# Side-chain replacements in a nanobody designed against holo-[acyl-carrier-protein] synthase

The target is bacterial holo-[acyl-carrier-protein] synthase: MIIGIGTDIIEIERVQRSLDKGDKFQNLVYHPDEIKICENNSNTVSSYSGRFAAKEAFLKALGTGWSGNMKISEIIIKNDSKGKPYIEVEGEVRNIVNQMDVRNIHLSISHSKMYATAFVILEK

The starting nanobody, numbered sequentially along its chain: EVQLVESGGGLVQPGGSLRLSCAASGFDFDFYAMSWVRQAPGKGLEWVAVINDRGFLIDYVDSVKGRFTISRDNAKKSLYLQMNSLRAEDTAVYYCARHDFFVGANYGEGEDVRGQGTLVTVSS

The predicted pose of the binder on its target:
């Protein structure tokens, strides 16, 4: 049963501006594993932007708003052996996911030259 | 010359309502997450509410949940706090604060920019 759907679109330029301010944005928003992957990507800013859109789409699908105990870095975009992106959760985000009885989290990420977009479906 | 100017404070009876406004200038308002913080007489600063750049990630301190509503109007470069069902313990100077980024991350680090404040007194 689908219990949540979220989509987001972000201007890659907004992510670029945040990255240009130093390391604080990366360390705030991304898990260390995500930073490693993004920094090894030939299009680094696009990689960060797609992951950010995925995190925001996930929060929209969750529909609970922001909790002060949640960290956006607890929503972790990883890739499977075929390179397909998927979401893992930890910390307070994992607690909320478990309380909602979410069994499956579906993710798709797309890019254009100027935008990154993501779709998330939560299924119990 | 980043400026945040709060207004709308005043004297109100318990159970009353006030709407605080914060006018922002000198920076790209729609890039940043924003907060309200308050300081009761003789007390330290207490975070009250946070809202992300696009207005969909919102959180409150527990003592004001259900009574206060944070909102923003990016076209008017303005932040708002609607305060309903006011109590004597809400008496404080209320400050508008800017975060480092467009996500509401480290709420206790509201060190970036803060206005002069507006006094709210809740008294019989």
């Amino acid at each position: 049963m689908i219990i949540g759907i979220g989509t987001d679109i972000i201007e890659i330029e907004r992510v670029q501006r945040s990255l240009d301010k130093g390391d604080k944005f990366q360390n705030l928003v991304y898990h260390p594993d995500e930073i490693k992957i993004c920094e090894n990507n030939s299009n680094t800013v696009s990689s960060y932007s797609g992951r950010f859109a995925a995190k925001e789409a996930f929060l929209k699908a969750l529909g609970t708003g922001w909790s002060g105990n949640m960290k956006i870095s607890e929503i972790i975009i990883k890739n499977d052996s075929k390179g397909k992106p998927y979401i893992e959760v930890e910390g307070e985000v994992r607690n909320i996911v478990n309380q909602m009885d979410v069994r499956n989290i579906h993710l798709s990420i797309s890019h254009s030259k100027m935008y990154a977009t993501a779709f998330v479906i939560l299924e119990k | 010359e980043v400026q945040l100017v709060e207004s709308g404070g005043g004297l109100v009876q318990p159970g009353g309502s006030l709407r605080l406004s914060c006018a922002a200038s000198g920076f790209d308002f729609d890039f940043y997450a924003m907060s309200w913080v308050r300081q009761a007489p003789g007390k330290g600063l207490e975070w009250v509410a946070v809202i992300n750049d696009r207005g969909f990630l919102i959180d409150y301190v527990d003592s004001v949940k259900g009574r206060f509503t944070i909102s923003r109007d990016n076209a008017k470069k303005s932040l708002y706090l609607q305060m309903n069902s006011l109590r004597a313990e809400d008496t404080a100077v209320y400050y508008c604060a800017r975060h480092d980024f467009f996500v509401g991350a480290n709420y206790g680090e509201g060190e970036d920019v803060r206005g002069q404040g507006t006094l709210v007194t809740v008294s019989s």

Every structure and outcome here is a computer prediction, and none comes from an experiment.

## N106->G

Binder N106, in the CDR3 loop, only grazes target L28. What happens without its side chain?

Prediction: Predicted affinity is about the same, so the starting sequence remains the working design. G106 brushes target W66, and the asparagine seems to add little.

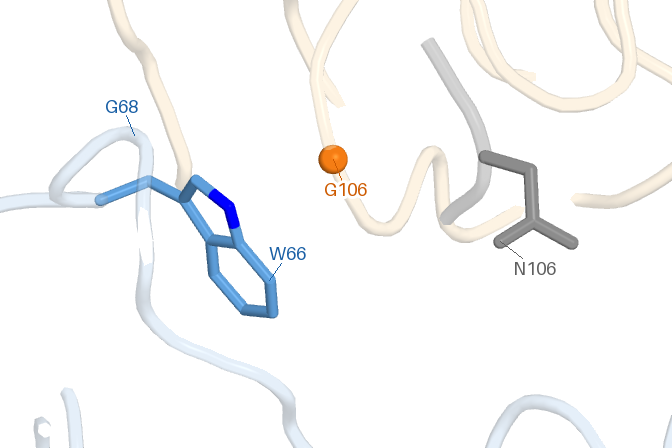
N106->G near target W66 and G68, with the old side chain gray, the new residue orange and target residues blue. Each close-up shows one of several predicted models, with close polar atoms joined by dashes; only those that persist from model to model count as bonds in the text.

## N52->S and F101->G

Binder N52 lightly touches target E56, while F101 rests against target S18, K21, K24 and F25. Can both be smaller?

Prediction: The mutant is predicted to bind worse and is set aside. No reliable pose emerges. Losing the broadly packed ring is the likelier cause, though the replacements are not tested separately.

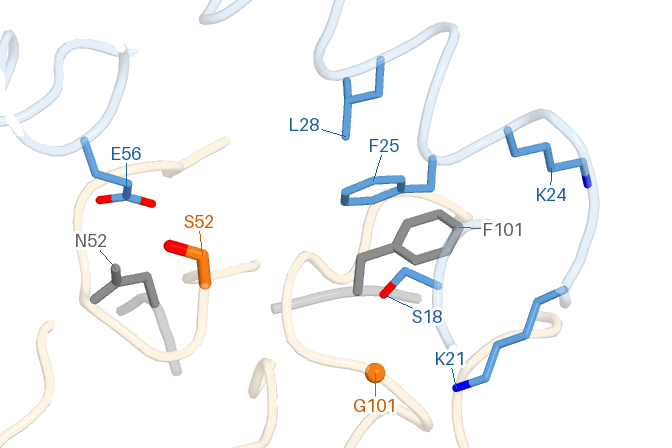
N52->S and F101->G with target S18, K21, K24, F25, L28 and E56.

## I58->F

In CDR2, binder I58 just reaches target W66. Does an aromatic ring change anything?

Prediction: Computed binding holds about level, and the working design keeps I58. Phenylalanine makes the same glancing contact, so its extra surface apparently goes unused.

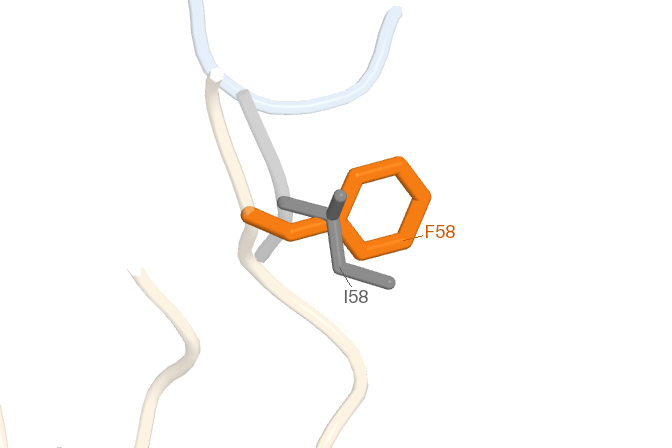
I58->F, with no target residue near enough to draw.

## Y107->G

Binder Y107 skims target G68. How does glycine compare?

Prediction: Predicted affinity is essentially unchanged, and Y107 stays. G107 has no lasting contact with the target, suggesting that this design depends little on the tyrosine.

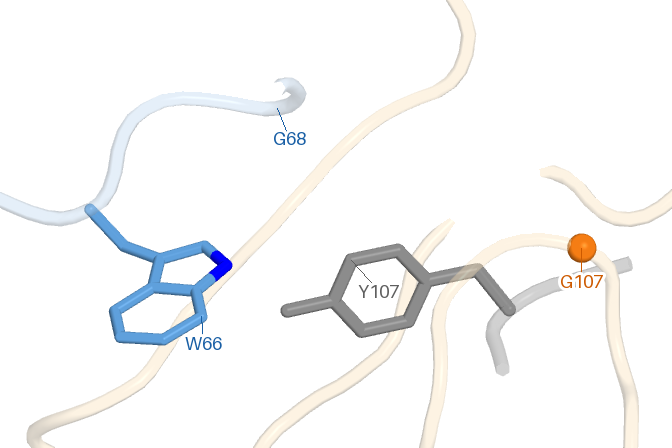
Y107->G beside target W66 and G68.

## L57->I and F102->L

Binder L57 lies against target L59 and W66, and binder F102 against target F25 and F52. What do different hydrophobic shapes do here?

Prediction: Predicted affinity decreases, and the pair is dropped. With the pose uncertain, contacts cannot show which replacement is responsible. Both remain nonpolar, so shape probably matters at one site at least.

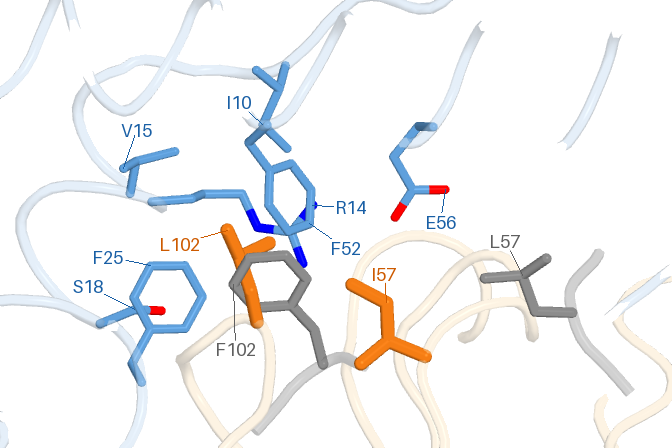
L57->I and F102->L with target residues including F25, F52 and E56.

## D100->L and V103->I

Binder D100 makes a backbone hydrogen bond to target K21, and binder V103 meets target F52. What comes of adding hydrophobic bulk at both?

Prediction: This mutant is predicted to bind more weakly, leaving the working design as it is. It has no dependable pose. Removing a negative charge near the target's lysines may be the cost, but that change is not isolated.

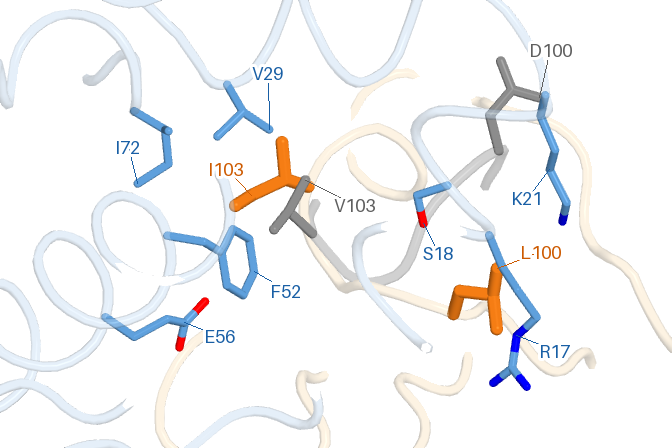
D100->L and V103->I with target residues including R17, K21 and F52.

## D59->E

Binder D59 leans on target W66 and hydrogen-bonds to the backbone of target G68. Does a longer acid behave differently?

Prediction: Glutamate lowers predicted affinity, so D59 stays. The mutant cannot be placed with confidence. Since the charge is the same, the extra length may suit this target loop poorly.

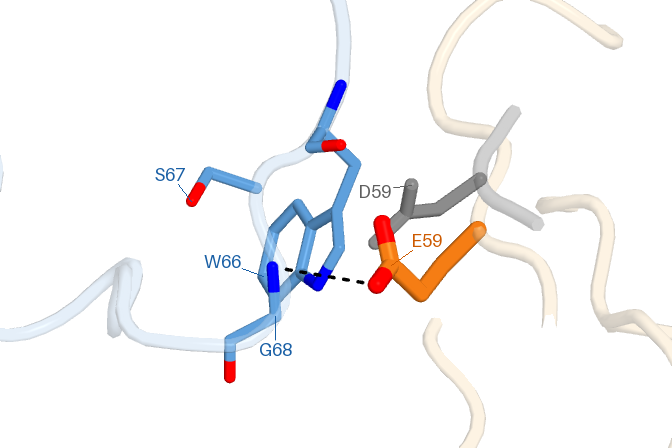
D59->E beside target W66, S67 and G68.

## D100->E and E111->I

Binder D100 has its backbone hydrogen bond to target K21, whereas binder E111 has no stable partner on the target. What if the first lengthens and the second turns nonpolar?

Prediction: Predicted affinity increases, and both replacements enter the working design. E100 keeps the hydrogen bond and adds a salt bridge to target K24, while I111 makes no steady contact. The acid's longer reach is a plausible explanation, although I111 could help indirectly.

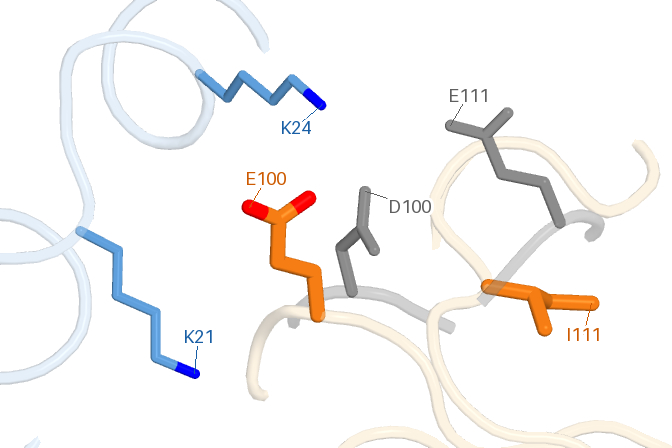
D100->E and E111->I with target K21 and K24.

## R54->S and L57->V

Binder R54 forms salt bridges with target D8 and E56 and a hydrogen bond to the backbone of target I9. Binder L57 contacts target L59 and W66. How do shorter side chains fare?

Prediction: The mutant is predicted to bind far worse and is discarded. Its pose is unresolved. Serine has neither arginine's charge nor its reach, and valine offers less packing surface, so both may contribute.

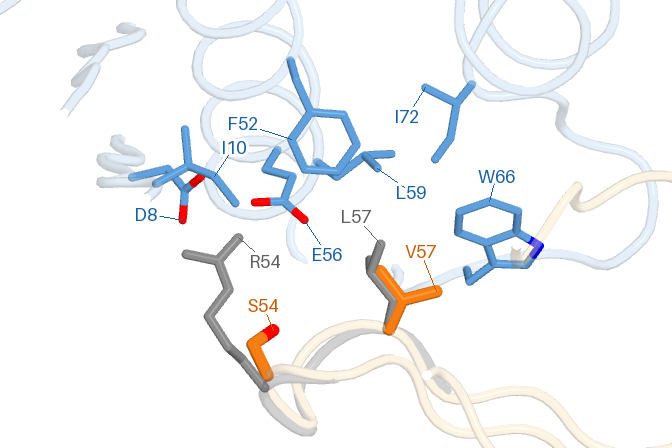
R54->S and L57->V laid onto the working design's pose, with target residues including D8, E56, L59 and W66.

## F101->Y and F102->Y

In the working design, F101 covers target S18, K21, K24 and F25, while F102 sits among target I10, R14, V15, F25 and F52. What does a hydroxyl on each ring do?

Prediction: Binding is predicted to weaken, so neither tyrosine is kept. Y101 shifts to target K24, F25 and L28, and Y102 hydrogen-bonds to target E56 and touches target I72. Binder F56 gains target L59, but binder F31 and V103 lose target R17 and F52, respectively. The polar tips seem to displace the rings, trading away useful packing.

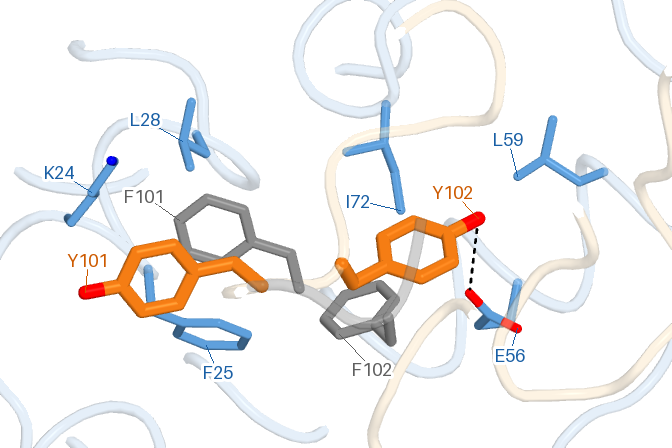
F101->Y and F102->Y with target K24, F25, L28, E56, L59 and I72.

## F102->V and V103->I

Binder F102 occupies the patch around target F25 and F52, and its neighbor V103 also touches F52. What if the first shrinks as the second grows?

Prediction: The mutant is predicted to bind more tightly and becomes the working design. V102 retains target F25 and F52, while I103 settles against target W66. The pair may share the hydrophobic surface better, though neither can take the credit alone.

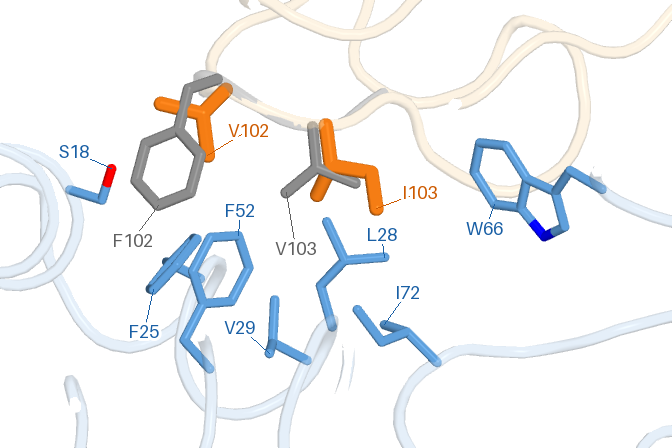
F102->V and V103->I with target residues including F25, F52 and W66.

## R54->N

Binder R54 links target D8, E56 and the I9 backbone. Can a neutral amide do the same job?

Prediction: Predicted affinity decreases sharply, and R54 is retained. N54 scarcely reaches target E56, and binder F56 slides from target E56 to L59. This acidic site appears to need a long, positively charged partner.

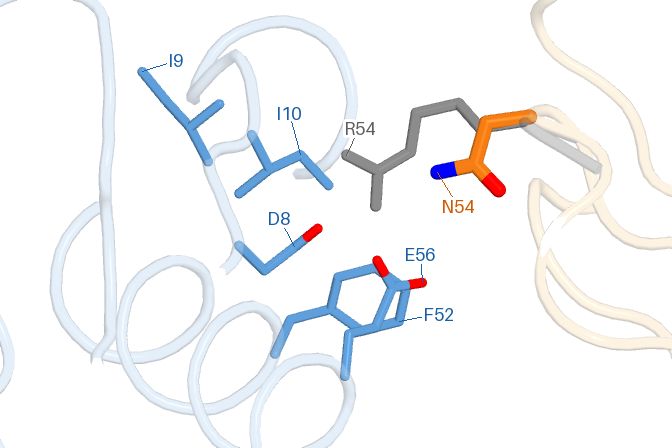
R54->N with target D8, I9, I10, F52 and E56.

## D53->Y

Binder D53 forms a salt bridge with target R14 but also lies near the like-charged target E56. How does an uncharged ring shift the balance?

Prediction: The mutant is predicted to bind much more weakly, so D53 stays. No trustworthy pose is available. The lost salt bridge, the added bulk or both probably outweigh any relief from repulsion.

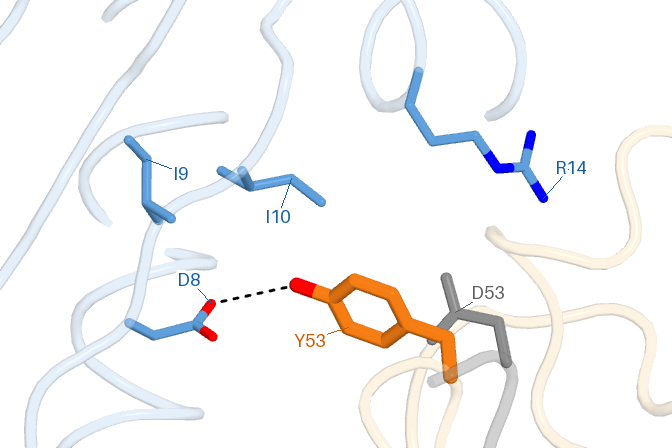
D53->Y with target D8, I9, I10 and R14.

## L57->R

Binder L57 nestles against target L59 and W66. What does a long, charged side chain do there?

Prediction: A large drop in predicted affinity rules out this replacement. R57 keeps target L59 but loses W66. Binder I103 also loses W66, and binder D59 loses its hydrogen bond to target G68. Although binder D53 no longer sits near target E56, a charge on this hydrophobic patch seems to unsettle the surrounding contacts.

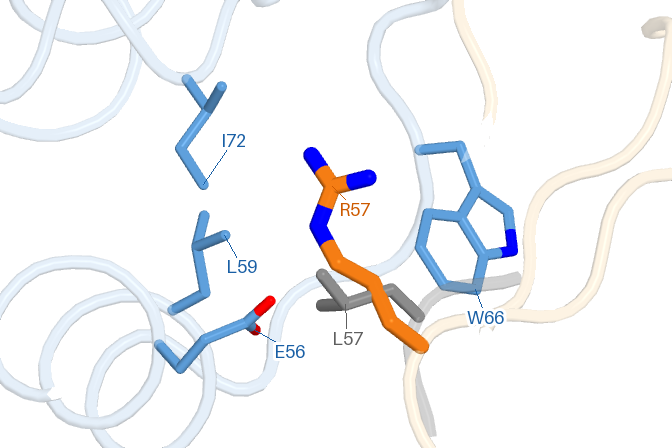
L57->R with target E56, L59, W66 and I72.

## V102->L

Binder V102 touches target F25 and F52. Does one more carbon matter?

Prediction: With leucine the nanobody is predicted to bind better, and L102 joins the working design. Its partners are unchanged, so the contacts alone do not explain the gain. Leucine may fill the space beside the rings more snugly. This points toward L57->I in the earlier pairing with F102->L, though the background differed.

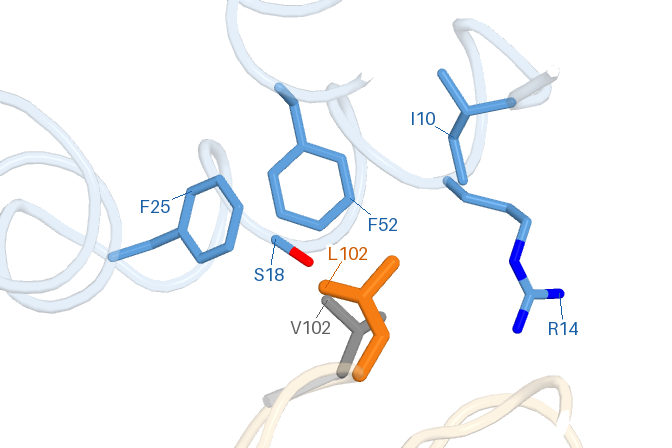
V102->L with target I10, R14, S18, F25 and F52.

## F101->H

Binder F101 spans target S18, K21, K24 and F25. How does a smaller, more polar ring compare?

Prediction: Predicted affinity falls steeply, and the working design keeps F101. Histidine holds on to target F25 alone. A larger nonpolar ring probably lies better along the carbon chains of the target's lysines.

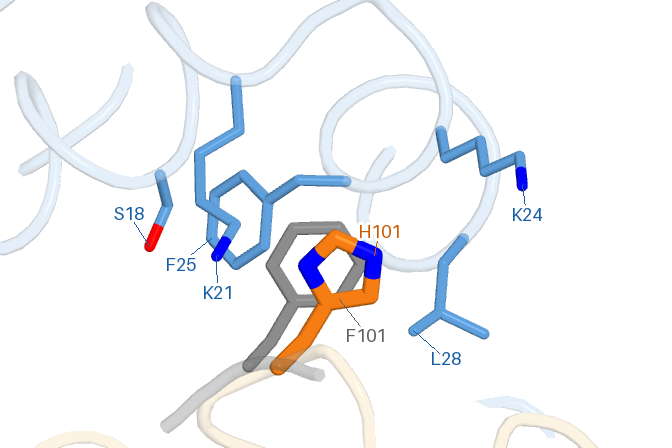
F101->H with target S18, K21, K24, F25 and L28.

## F56->R and E100->H

Binder F56 rests on target E56 and K60, while binder E100 hydrogen-bonds to target K21 and pairs with target K24. What follows from altering the charge at both?

Prediction: This mutant is predicted to bind far worse and is not carried forward. Its placement is uncertain. Arginine might be repelled by K60, and histidine cannot replace the salt bridge to K24, but their effects cannot be separated.

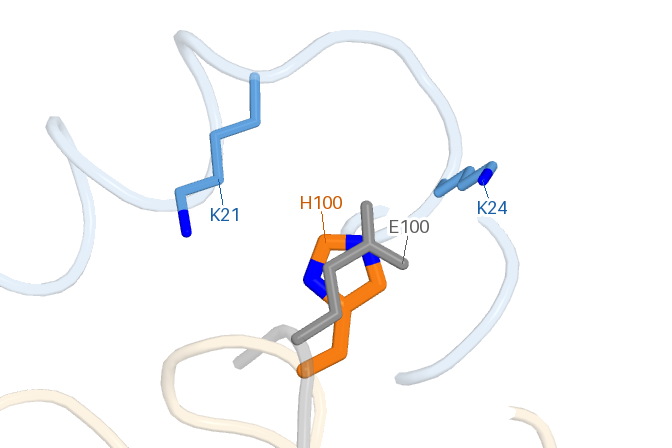
E100->H laid onto the working design's pose, with target K21 and K24.

## L57->V

Binder L57 bridges target L59 and W66. What does valine do on its own?

Prediction: Predicted affinity decreases, so L57 remains. V57 touches only target L59, and binder I103 loses target W66, while binder N52 gains a hydrogen bond to target E56. Valine is probably too short to sustain the packing around W66.

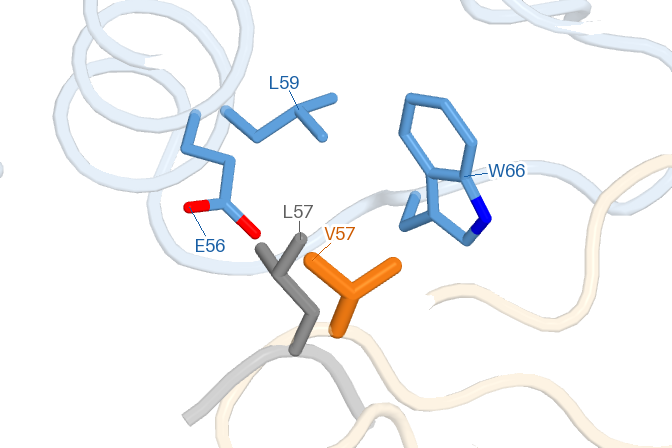
L57->V with target E56, L59 and W66.

## What this target wants from a binder

The best design carries D100->E, F102->L, V103->I and E111->I. It is predicted to bind far more tightly than the start, with moderate confidence in the modelled interface.

Its sequence: EVQLVESGGGLVQPGGSLRLSCAASGFDFDFYAMSWVRQAPGKGLEWVAVINDRGFLIDYVDSVKGRFTISRDNAKKSLYLQMNSLRAEDTAVYYCARHEFLIGANYGEGIDVRGQGTLVTVSS

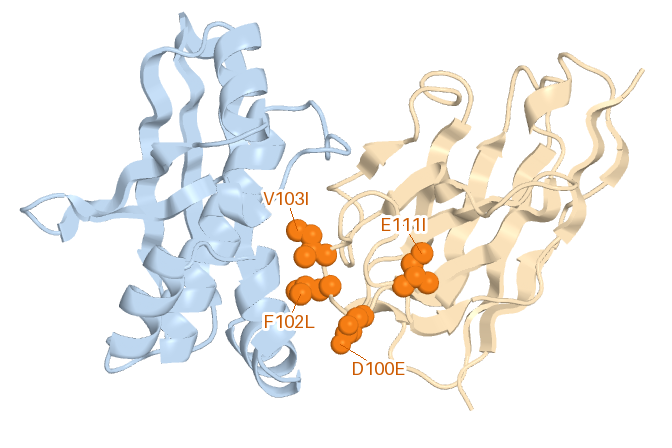
The whole final complex, with the target pale blue, the binder pale orange and side chains that differ from the start as orange spheres.

The predictions favor matched charges: binder R54 facing target D8 and E56, binder D53 facing target R14, and probably glutamate at binder position 100 to reach target K24. In CDR1, binder D28, D30 and F31 contact the target helix bearing R14 and R17, but their importance is untested.

They also favor well-fitted nonpolar side chains. Binder F101 covers the surface around target F25, L102 meets target F25 and F52, and L57 and I103 both lie against target W66. Larger is not always better, since the best design has no ring at position 102.

The changes to avoid, by these predictions, are removing the binder's charge at 53 or 54, shortening or charging 57, lengthening the acid at 59, and placing a polar ring at 101 or, less certainly, 102. The replacements tried at the lightly engaged positions 58, 106 and 107 make little predicted difference.